Mutating a minibinder against a putative transcriptional regulator

The target, a putative transcriptional regulator or one domain of it: MTQQETLARLVAFYQTLEASKLNQLADIYHSDICLADPVGEHRGLPVVSDYFSSLLKNLRYCRFDVSQTHHFDNNALLIWRMFYAHPSLQGGAEQTLEGSSYIQFRDDKISFQRDYYDMGAMLYEKIPVLGSVIRQLKKRLQP

The starting binder, 64 residues long: NNPGMTPAEQRAENERDLRVLRAYARFLRRLIAESRAEGDSWLLGFFQAELAEVQELIEIVRAR

The predicted pose of the binder on its target:
């Protein structure tokens, strides 16, 4: 399986995240995968699988619209928008989150993925008045 | 450091900043407890990372 085929499988997997698709992770990710995001680092395929399982258990749904894919030798960059609903956020209304993923390959599978998205924007929407105050305070305290 | 601020004004600003940051930390701890009870590792991770940043900011303000 080529790097480009692996990337296509990742994009298809993300377009509709479902628990029934978790068996596909072994075809996408290297056994030594490190998946890093604002939540933390998740190392190894079993840990990554459990992370996705927990996410899917707690969301009403989750899907990604990948608008750009850039593949360079042994690396890739994805630009995406996530659509999700969490019963504890905004009363379960659909939310969107923009982000990107940096990817490295080994043996034609993904061995490293870092997801970039703004955790602050997500939190501040849950507490809009306090969130605005916190955002301004953080700006004032920046070195 | 605000160049036009007196020491008393700086202390008052620090107190307001600490009140806001500590209120936010309490809010985050509640969200962490809720996320942990539901087994929501995604939200739990978000709130824990934000709490860690808030705790660092509290120490910065306390040191001023």
């Amino acid at each position: 399986m080529t790097q480009q085929e692996t990337l296509a499988r990742l994009v298809a997997f993300y377009q509709t995240l479902e628990a029934s698709k978790l068996n596909q992770l072994a075809d996408i990710y290297h056994s030594d995968i490190c998946l890093a995001d604002p939540v933390g680092e998740h190392r190894g395929l079993p840990v990554v699988s459990d992370y996705f399982s927990s996410l899917l258990k707690n969301l009403r749904y989750c899907r990604f619209d990948v608008s750009q894919t850039h593949h360079f030798d042994n690396n890739a960059l994805l630009i995406w928008r996530m659509f999700y609903a969490h019963p504890s956020l905004q009363g379960g209304a659909e939310q969107t989150l923009e982000g990107s993923s940096y990817i490295q390959f080994r043996d034609d599978k993904i061995s490293f993925q870092r997801d970039y998205y703004d955790m602050g924007a997500m939190l501040y929407e849950k507490i809009p008045v306090l969130g605005s105050v916190i955002r301004q305070l953080k700006k004032r305290l920046q070195p | 450091n605000n160049p036009g601020m007196t020491p008393a004004e700086q202390r008052a600003e620090n107190e307001r900043d600490l009140r806001v940051l500590r209120a936010y930390a309490r809010f985050l701890r509640r969200l962490i407890a809720e996320s942990r009870a539901e087994g929501d590792s995604w939200l739990l991770g978000f709130f824990q990372a934000e709490l860690a940043e808030v705790q660092e900011l509290i120490e910065i303000v306390r040191a001023r």

The binder meets the target with two helices and the loop between them. Helix 1 lies along a hydrophobic stretch of the target, from Ile127 to Leu137, and the loop sits by the target's Ser54, Asn58 and His86. Helix 2 runs from a pocket lined by the target's Tyr51, Leu55 and Met82, past Leu123, to Lys138 and Leu141.

All structures and binding effects here are computed, and only experiments could confirm them. Every mutation is in the binder, and each mutant is built on and compared with the reference, the best design so far.

1. What happens when leucine 31, in helix 1, changes to tryptophan? Result: The mutation is predicted to stabilize the complex. Leu31 only grazes the target's Lys126, whereas Trp31 rests against both Lys126 and Ile127, probably because its broad ring spans a gap that leucine cannot. The binder's Phe27 also gains contact with the target's Leu130, though its Ser41 loses a backbone hydrogen bond to Ser54. This mutant becomes the reference.

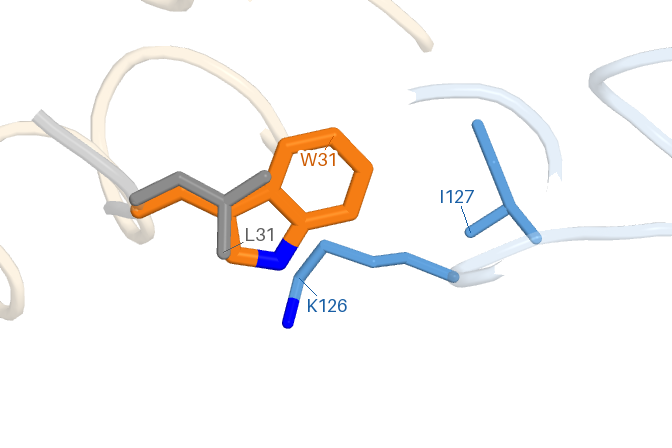
Leucine 31 to tryptophan beside the target's Lys126 and Ile127, with the old side chain in gray, the new one in orange and target residues in blue. The close-ups each come from a single predicted structure, whose polar contacts are dashed; the text follows the consensus of the predictions, so the two can differ.

2. What does glutamate 53 to aspartate do in helix 2? Result: Predicted stability is about the same. Glu53 forms a salt bridge with the target's Lys138, while the shorter aspartate has no lasting contact. That bridge seems dispensable, perhaps because the binder's Glu50 also pairs with Lys138. The reference keeps glutamate.

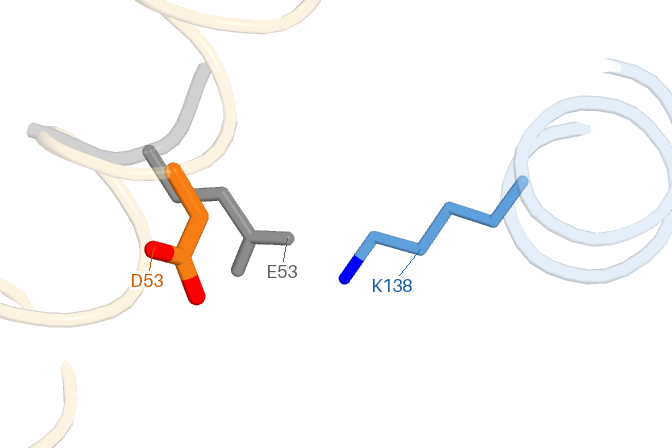
Glutamate 53 to aspartate, with the target's Lys138.

3. How does leucine 43 to threonine fare, early in helix 2? Result: It is predicted to destabilize the complex. Leu43 leans on the target's His86, and the mutant cannot be placed reliably on the target. Threonine is smaller, more polar and less suited to a helix, any of which might contribute. Leucine stays.

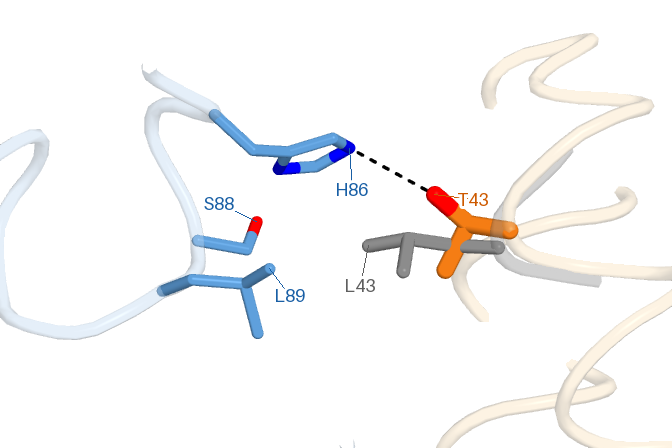
Leucine 43 to threonine, with the target's His86, Ser88 and Leu89.

4. What about the neighboring position, with tryptophan 42 to valine? Result: A less stable complex is predicted. Trp42 fills the pocket formed by the target's Tyr51, Leu55, Leu59, Met82, Tyr84 and Met122, while valine reaches only Leu55. Hydrophobic character apparently isn't enough without the size to fill the space, and tryptophan is retained.

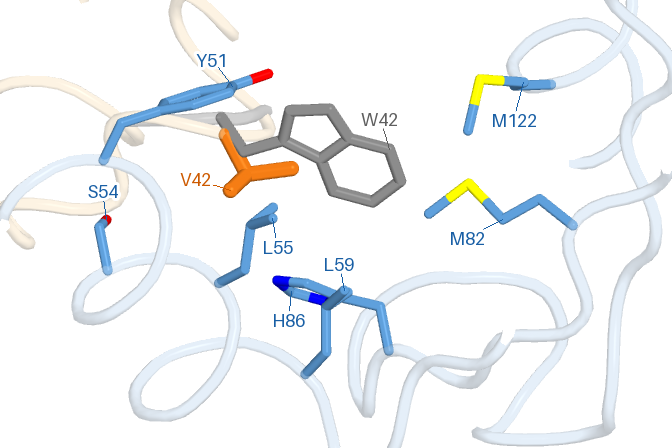
Tryptophan 42 to valine among target residues including Tyr51, Leu55, Leu59, Met82 and Met122.

5. What follows from phenylalanine 47 to alanine, in helix 2? Result: This mutation is predicted to destabilize the complex. Phe47 covers the target's Leu123, which alanine is too short to reach. Other binder residues shift as well: Trp31 trades the target's Ile127 for Leu89, Phe27 loses Leu130, Glu50 loses Leu123, and Phe46 picks up Gly120. The ring may therefore support the surrounding packing, and it stays.

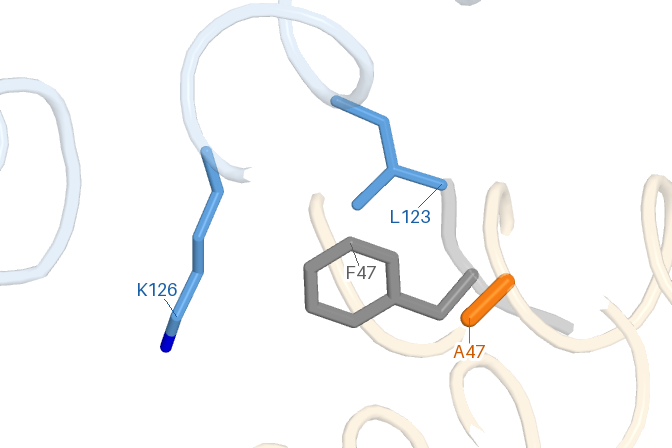
Phenylalanine 47 to alanine, with the target's Leu123 and Lys126.

6. What is the effect of valine 20 to proline, within helix 1? Result: The complex is predicted to be stabilized. Val20 touches the target's Val133, Ile134 and Leu137, and proline keeps Val133 and Leu137 but loses Ile134. The contacts don't explain the gain, which is unusual for a residue that tends to disrupt helices. Pro20 joins Trp31 in the reference.

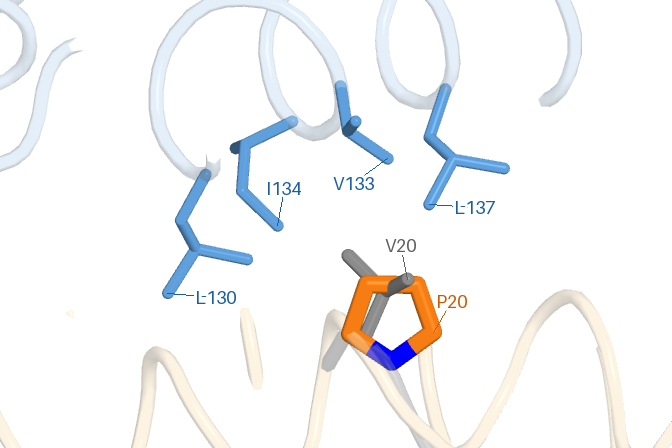
Valine 20 to proline, facing the target's Leu130, Val133, Ile134 and Leu137.

7. What does leucine 43 to phenylalanine do? Result: The prediction is a destabilized complex. The ring keeps leucine's contact with the target's His86 and adds Met122. However, the binder's Phe46 swaps the target's Leu123 for Tyr117, and its Gly39 loses a backbone hydrogen bond to Asn58. The larger side chain may fit awkwardly among its present neighbors, and the reference is unchanged.

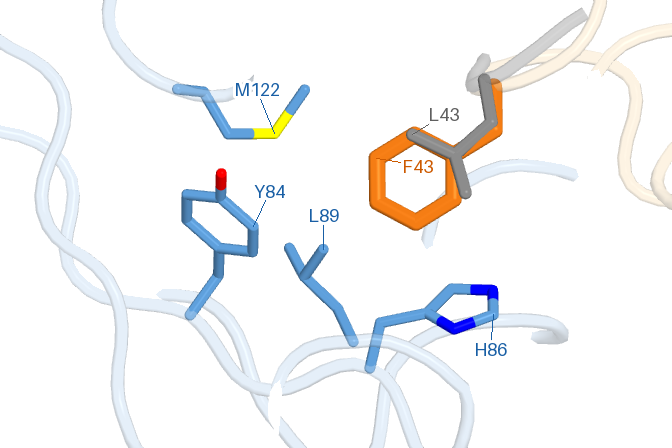
Leucine 43 to phenylalanine, with the target's Tyr84, His86, Leu89 and Met122.

8. What if leucine 28 to phenylalanine, in helix 1, is paired with valine 61 to methionine, in helix 2? Result: Together they are predicted to destabilize the complex greatly. In the reference, Leu28 brushes the target's Leu123 and Val61 sits against Leu141. The mutant has no trustworthy bound arrangement, so the contacts offer no explanation. Neither mutation can be singled out, and both are dropped.

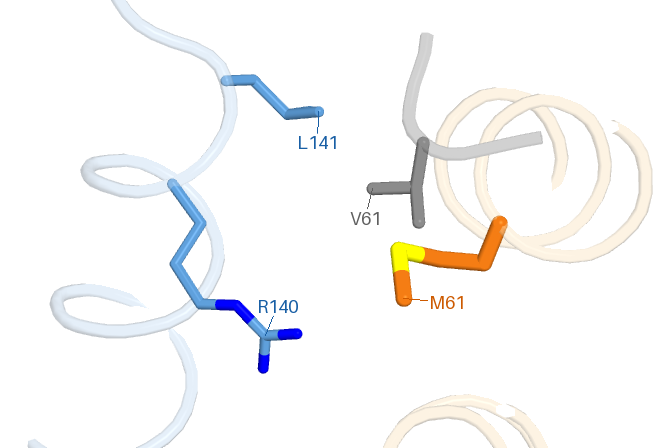
Valine 61 to methionine, with the target's Arg140 and Leu141.

9. How does the complex respond to alanine 23 to lysine, in helix 1? Result: Its predicted stability hardly moves. Ala23 only just reaches the target's Leu130, whereas lysine lays its hydrocarbon stem against it. The binder's Glu38 also gains a hydrogen bond to the target's Ser88, and Leu43 reaches Leu89. These additions bring no clear benefit, so alanine remains.

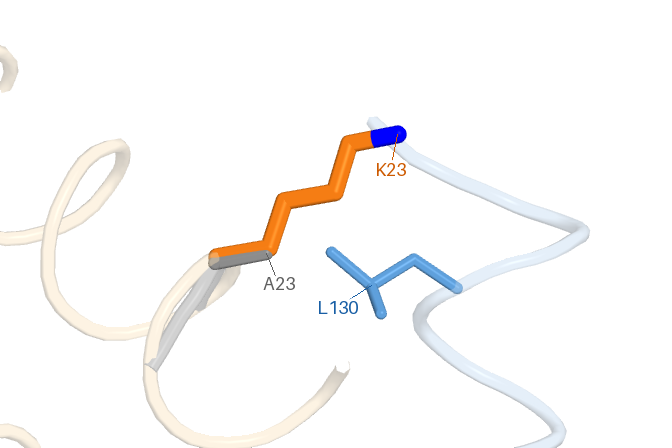
Alanine 23 to lysine, beside the target's Leu130.

10. What happens in the loop with aspartate 40 to proline? Result: Strong destabilization of the complex is predicted. Asp40 nestles against the target's Asn58 and His86 and hydrogen-bonds to His86, while the mutant's position on the target is uncertain. Proline lacks a polar side chain and restricts the backbone, so it could both remove that bond and reshape the loop. Aspartate is kept.

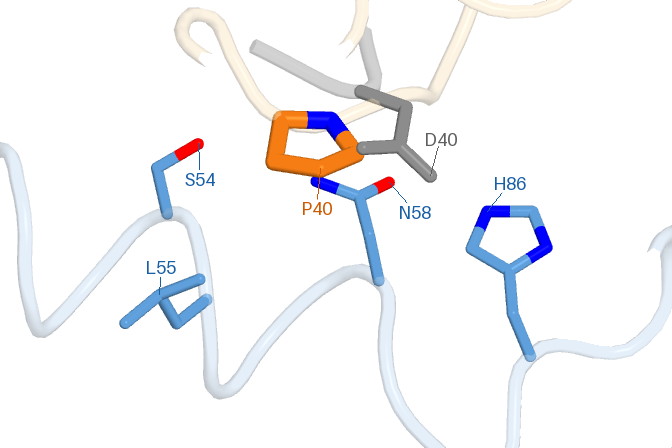
Aspartate 40 to proline, with the target's Ser54, Leu55, Asn58 and His86.

11. What does arginine 62 to lysine do, near the end of helix 2? Result: It is predicted to leave stability essentially unchanged. Neither side chain engages the target consistently and the positive charge is preserved, which fits a neutral outcome. Elsewhere, the binder's Leu43 gains contact with the target's Leu89. The reference keeps arginine.

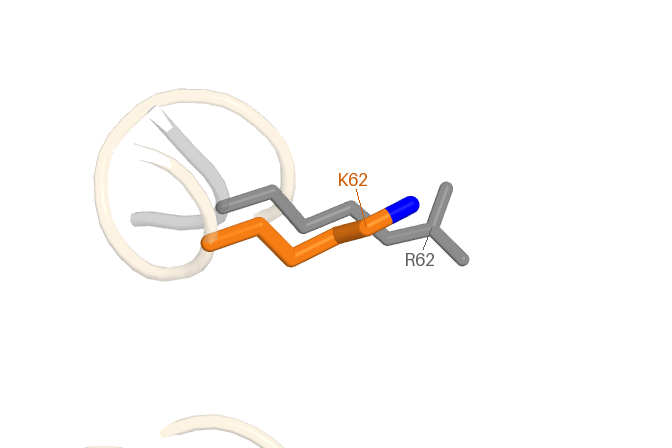
Arginine 62 to lysine, with no target residue close enough to be drawn.

12. How does glutamate 50 to methionine fare, midway along helix 2? Result: It is predicted to destabilize the complex severely. Glu50 lies against the target's Leu123 and forms a salt bridge with Lys138, and the mutant finds no dependable placement. Methionine could offer similar packing but no charge, suggesting that this bridge matters more than the one from the binder's Glu53. Glu50 stays.

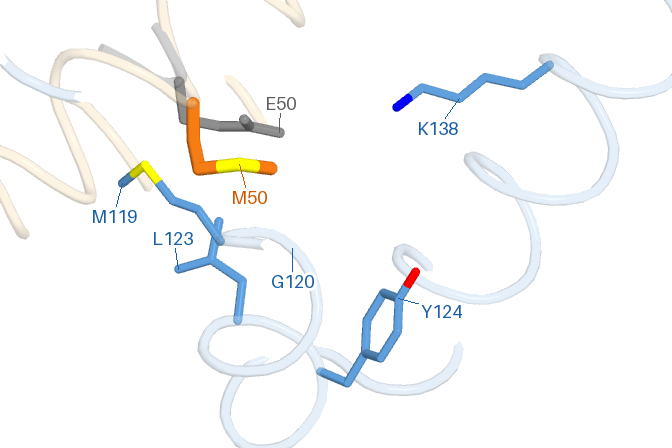
Glutamate 50 to methionine, with the target's Met119, Gly120, Leu123, Tyr124 and Lys138.

13. What comes of isoleucine 60 to leucine, late in helix 2? Result: No real change in stability is predicted. Ile60 has no persistent target contact, and leucine merely skims the target's Leu141, while the binder's Leu43 again reaches Leu89. Swapping similar side chains at the interface's edge seems to matter little, and isoleucine is retained.

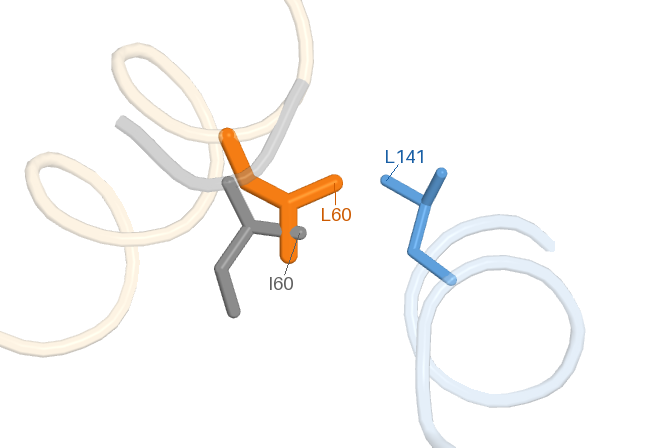
Isoleucine 60 to leucine, near the target's Leu141.

14. What if leucine 43 to phenylalanine comes together with phenylalanine 47 to tyrosine? Result: The pair is predicted to stabilize the complex. Phe43 extends from the target's His86 to Leu89 and Met122, and Tyr47 preserves the contact with Leu123. The binder's Gly39 gains a backbone hydrogen bond to the target's Ser54, Asp40 loses its packing against His86, and Phe46 trades Leu123 for Val39 and Tyr117. Phe43 alone was unfavorable on the same reference, so Tyr47, a helical turn away, may help it settle. Tyr47 is untested on its own, and both enter the reference.

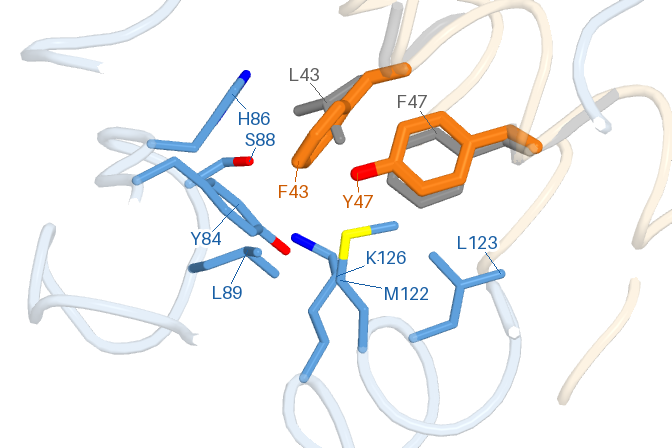
Leucine 43 to phenylalanine and phenylalanine 47 to tyrosine, with target residues including His86, Leu89, Met122 and Leu123.

15. What does proline 20 to valine, the original residue, do now? Result: The reversal is predicted to destabilize the complex. Valine regains the target's Ile134 alongside Val133 and Leu137, and the binder's Trp42 adds contacts with Tyr117 and Met119. As in mutant 6, more contact doesn't mean a better prediction. Proline may act through the shape of helix 1, and it stays.

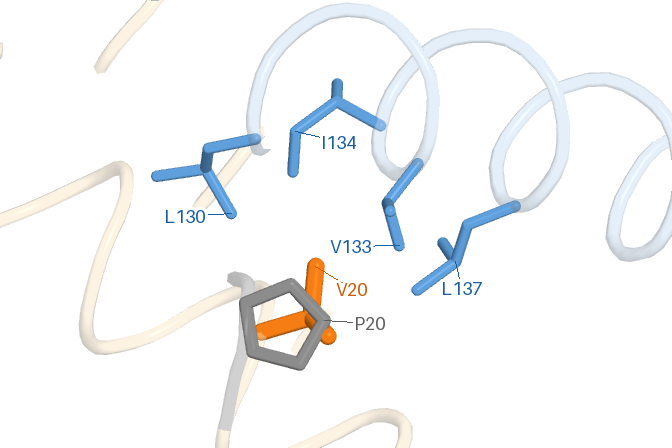
Proline 20 to valine, facing the target's Leu130, Val133, Ile134 and Leu137.

16. How about leucine 57 to phenylalanine, in helix 2, with arginine 64 to glutamate at the C-terminus? Result: A large destabilization is predicted. Phe57 keeps leucine's contacts with the target's Lys138 and Leu141 and adds Gln142. Arg64 sits near the target's like-charged Arg140, while Glu64 makes no stable contact. These changes look harmless and don't account for the loss, which can't be assigned to either mutation. Neither is kept.

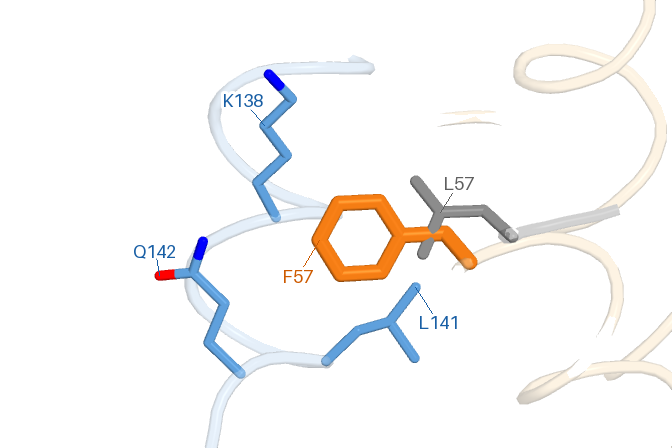
Leucine 57 to phenylalanine, with the target's Lys138, Leu141 and Gln142.

17. What is the effect of phenylalanine 46 to leucine, in helix 2? Result: This mutation is predicted to stabilize the complex. Leucine gives up the ring's contact with the target's Tyr117 but holds on to Val39, Met119 and Met122. A smaller hydrophobic side chain may sit more comfortably amid the binder's Trp42, Phe43 and Tyr47. Leu46 goes into the reference.

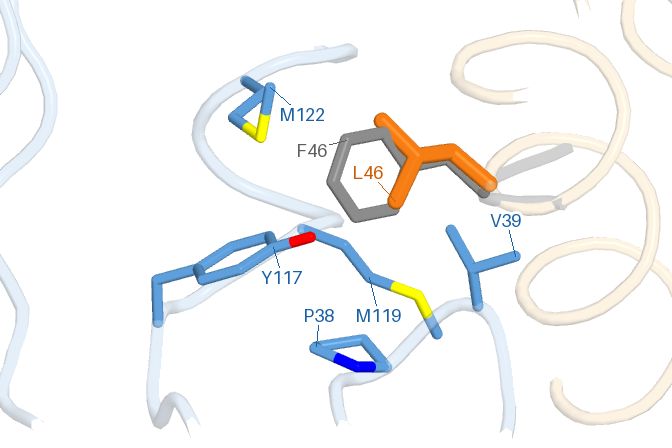
Phenylalanine 46 to leucine, with the target's Pro38, Val39, Tyr117, Met119 and Met122.

18. What happens with phenylalanine 43 to tyrosine? Result: The complex is predicted to be much less stable. Phe43 now touches the target's His86, Leu89 and Leu123, and tyrosine loses Leu123. The binder's Gly39 loses its backbone hydrogen bonds to the target's Ser54 and Asn58, while Trp42 loses Leu59 and gains a hydrogen bond to Tyr51. The added hydroxyl may be hard to accommodate in this largely nonpolar spot. Phenylalanine remains.

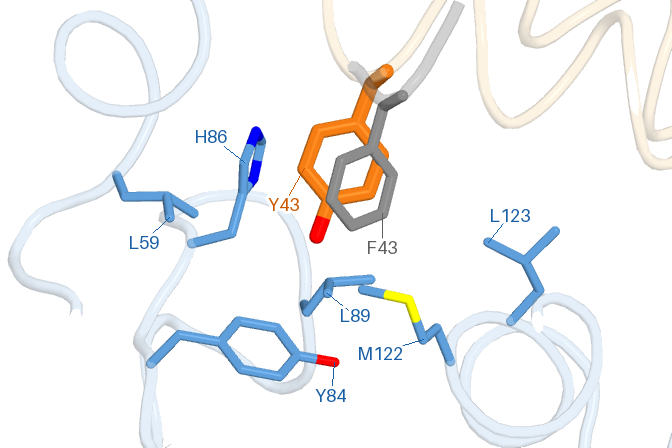
Phenylalanine 43 to tyrosine, with target residues including His86, Leu89 and Leu123.

19. And what about phenylalanine 43 to methionine? Result: Predicted stability stays roughly level. Like tyrosine, methionine keeps the target's His86 and Leu89 but loses Leu123. The backbone hydrogen bonds from the binder's Gly39 disappear again, as does that from Ser41. Those shared losses therefore can't by themselves explain tyrosine's outcome, which points further toward its hydroxyl or rigid bulk. The reference keeps Phe43.

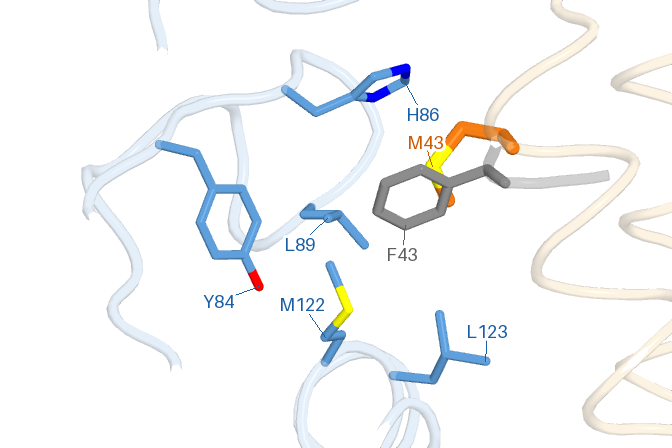
Phenylalanine 43 to methionine, with the target's Tyr84, His86, Leu89, Met122 and Leu123.

The best design overall is mutant 17, which carries Pro20, Trp31, Phe43, Leu46 and Tyr47. Its interface is modelled with confidence, and it is predicted to form a far more stable complex than the starting binder.

Its sequence: NNPGMTPAEQRAENERDLRPLRAYARFLRRWIAESRAEGDSWFLGLYQAELAEVQELIEIVRAR

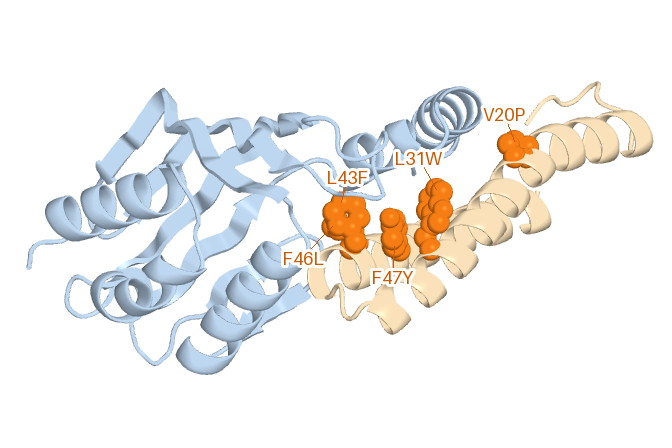
The final complex, with the target in pale blue, the binder in pale orange and the side chains that differ from the start as orange spheres.

So what does this target want from a binder? The predictions favor a well-fitted hydrophobic core on helix 2: tryptophan at 42 in the pocket around the target's Tyr51, Leu55 and Met82, leucine at 46 against Met119 and Met122, and an aromatic ring at 47 over Leu123. Binder position 43 does well with phenylalanine when 47 is tyrosine, and methionine serves about equally there. On helix 1, they favor tryptophan at 31 against the target's Lys126 and Ile127, and proline at 20 beside Val133 and Leu137.

Among the binder's polar residues, the predictions favor keeping Asp40 by the target's His86 and Glu50 by Lys138, while positions 23, 53, 60 and 62 tolerate the changes tried. They argue against small side chains at 42 or 47, threonine or tyrosine at 43, proline at 40 and methionine at 50, as well as the pairings of Phe28 with Met61 and Phe57 with Glu64. Throughout, they appear to reward side chains that fit with their neighbors more than those that simply touch more of the target.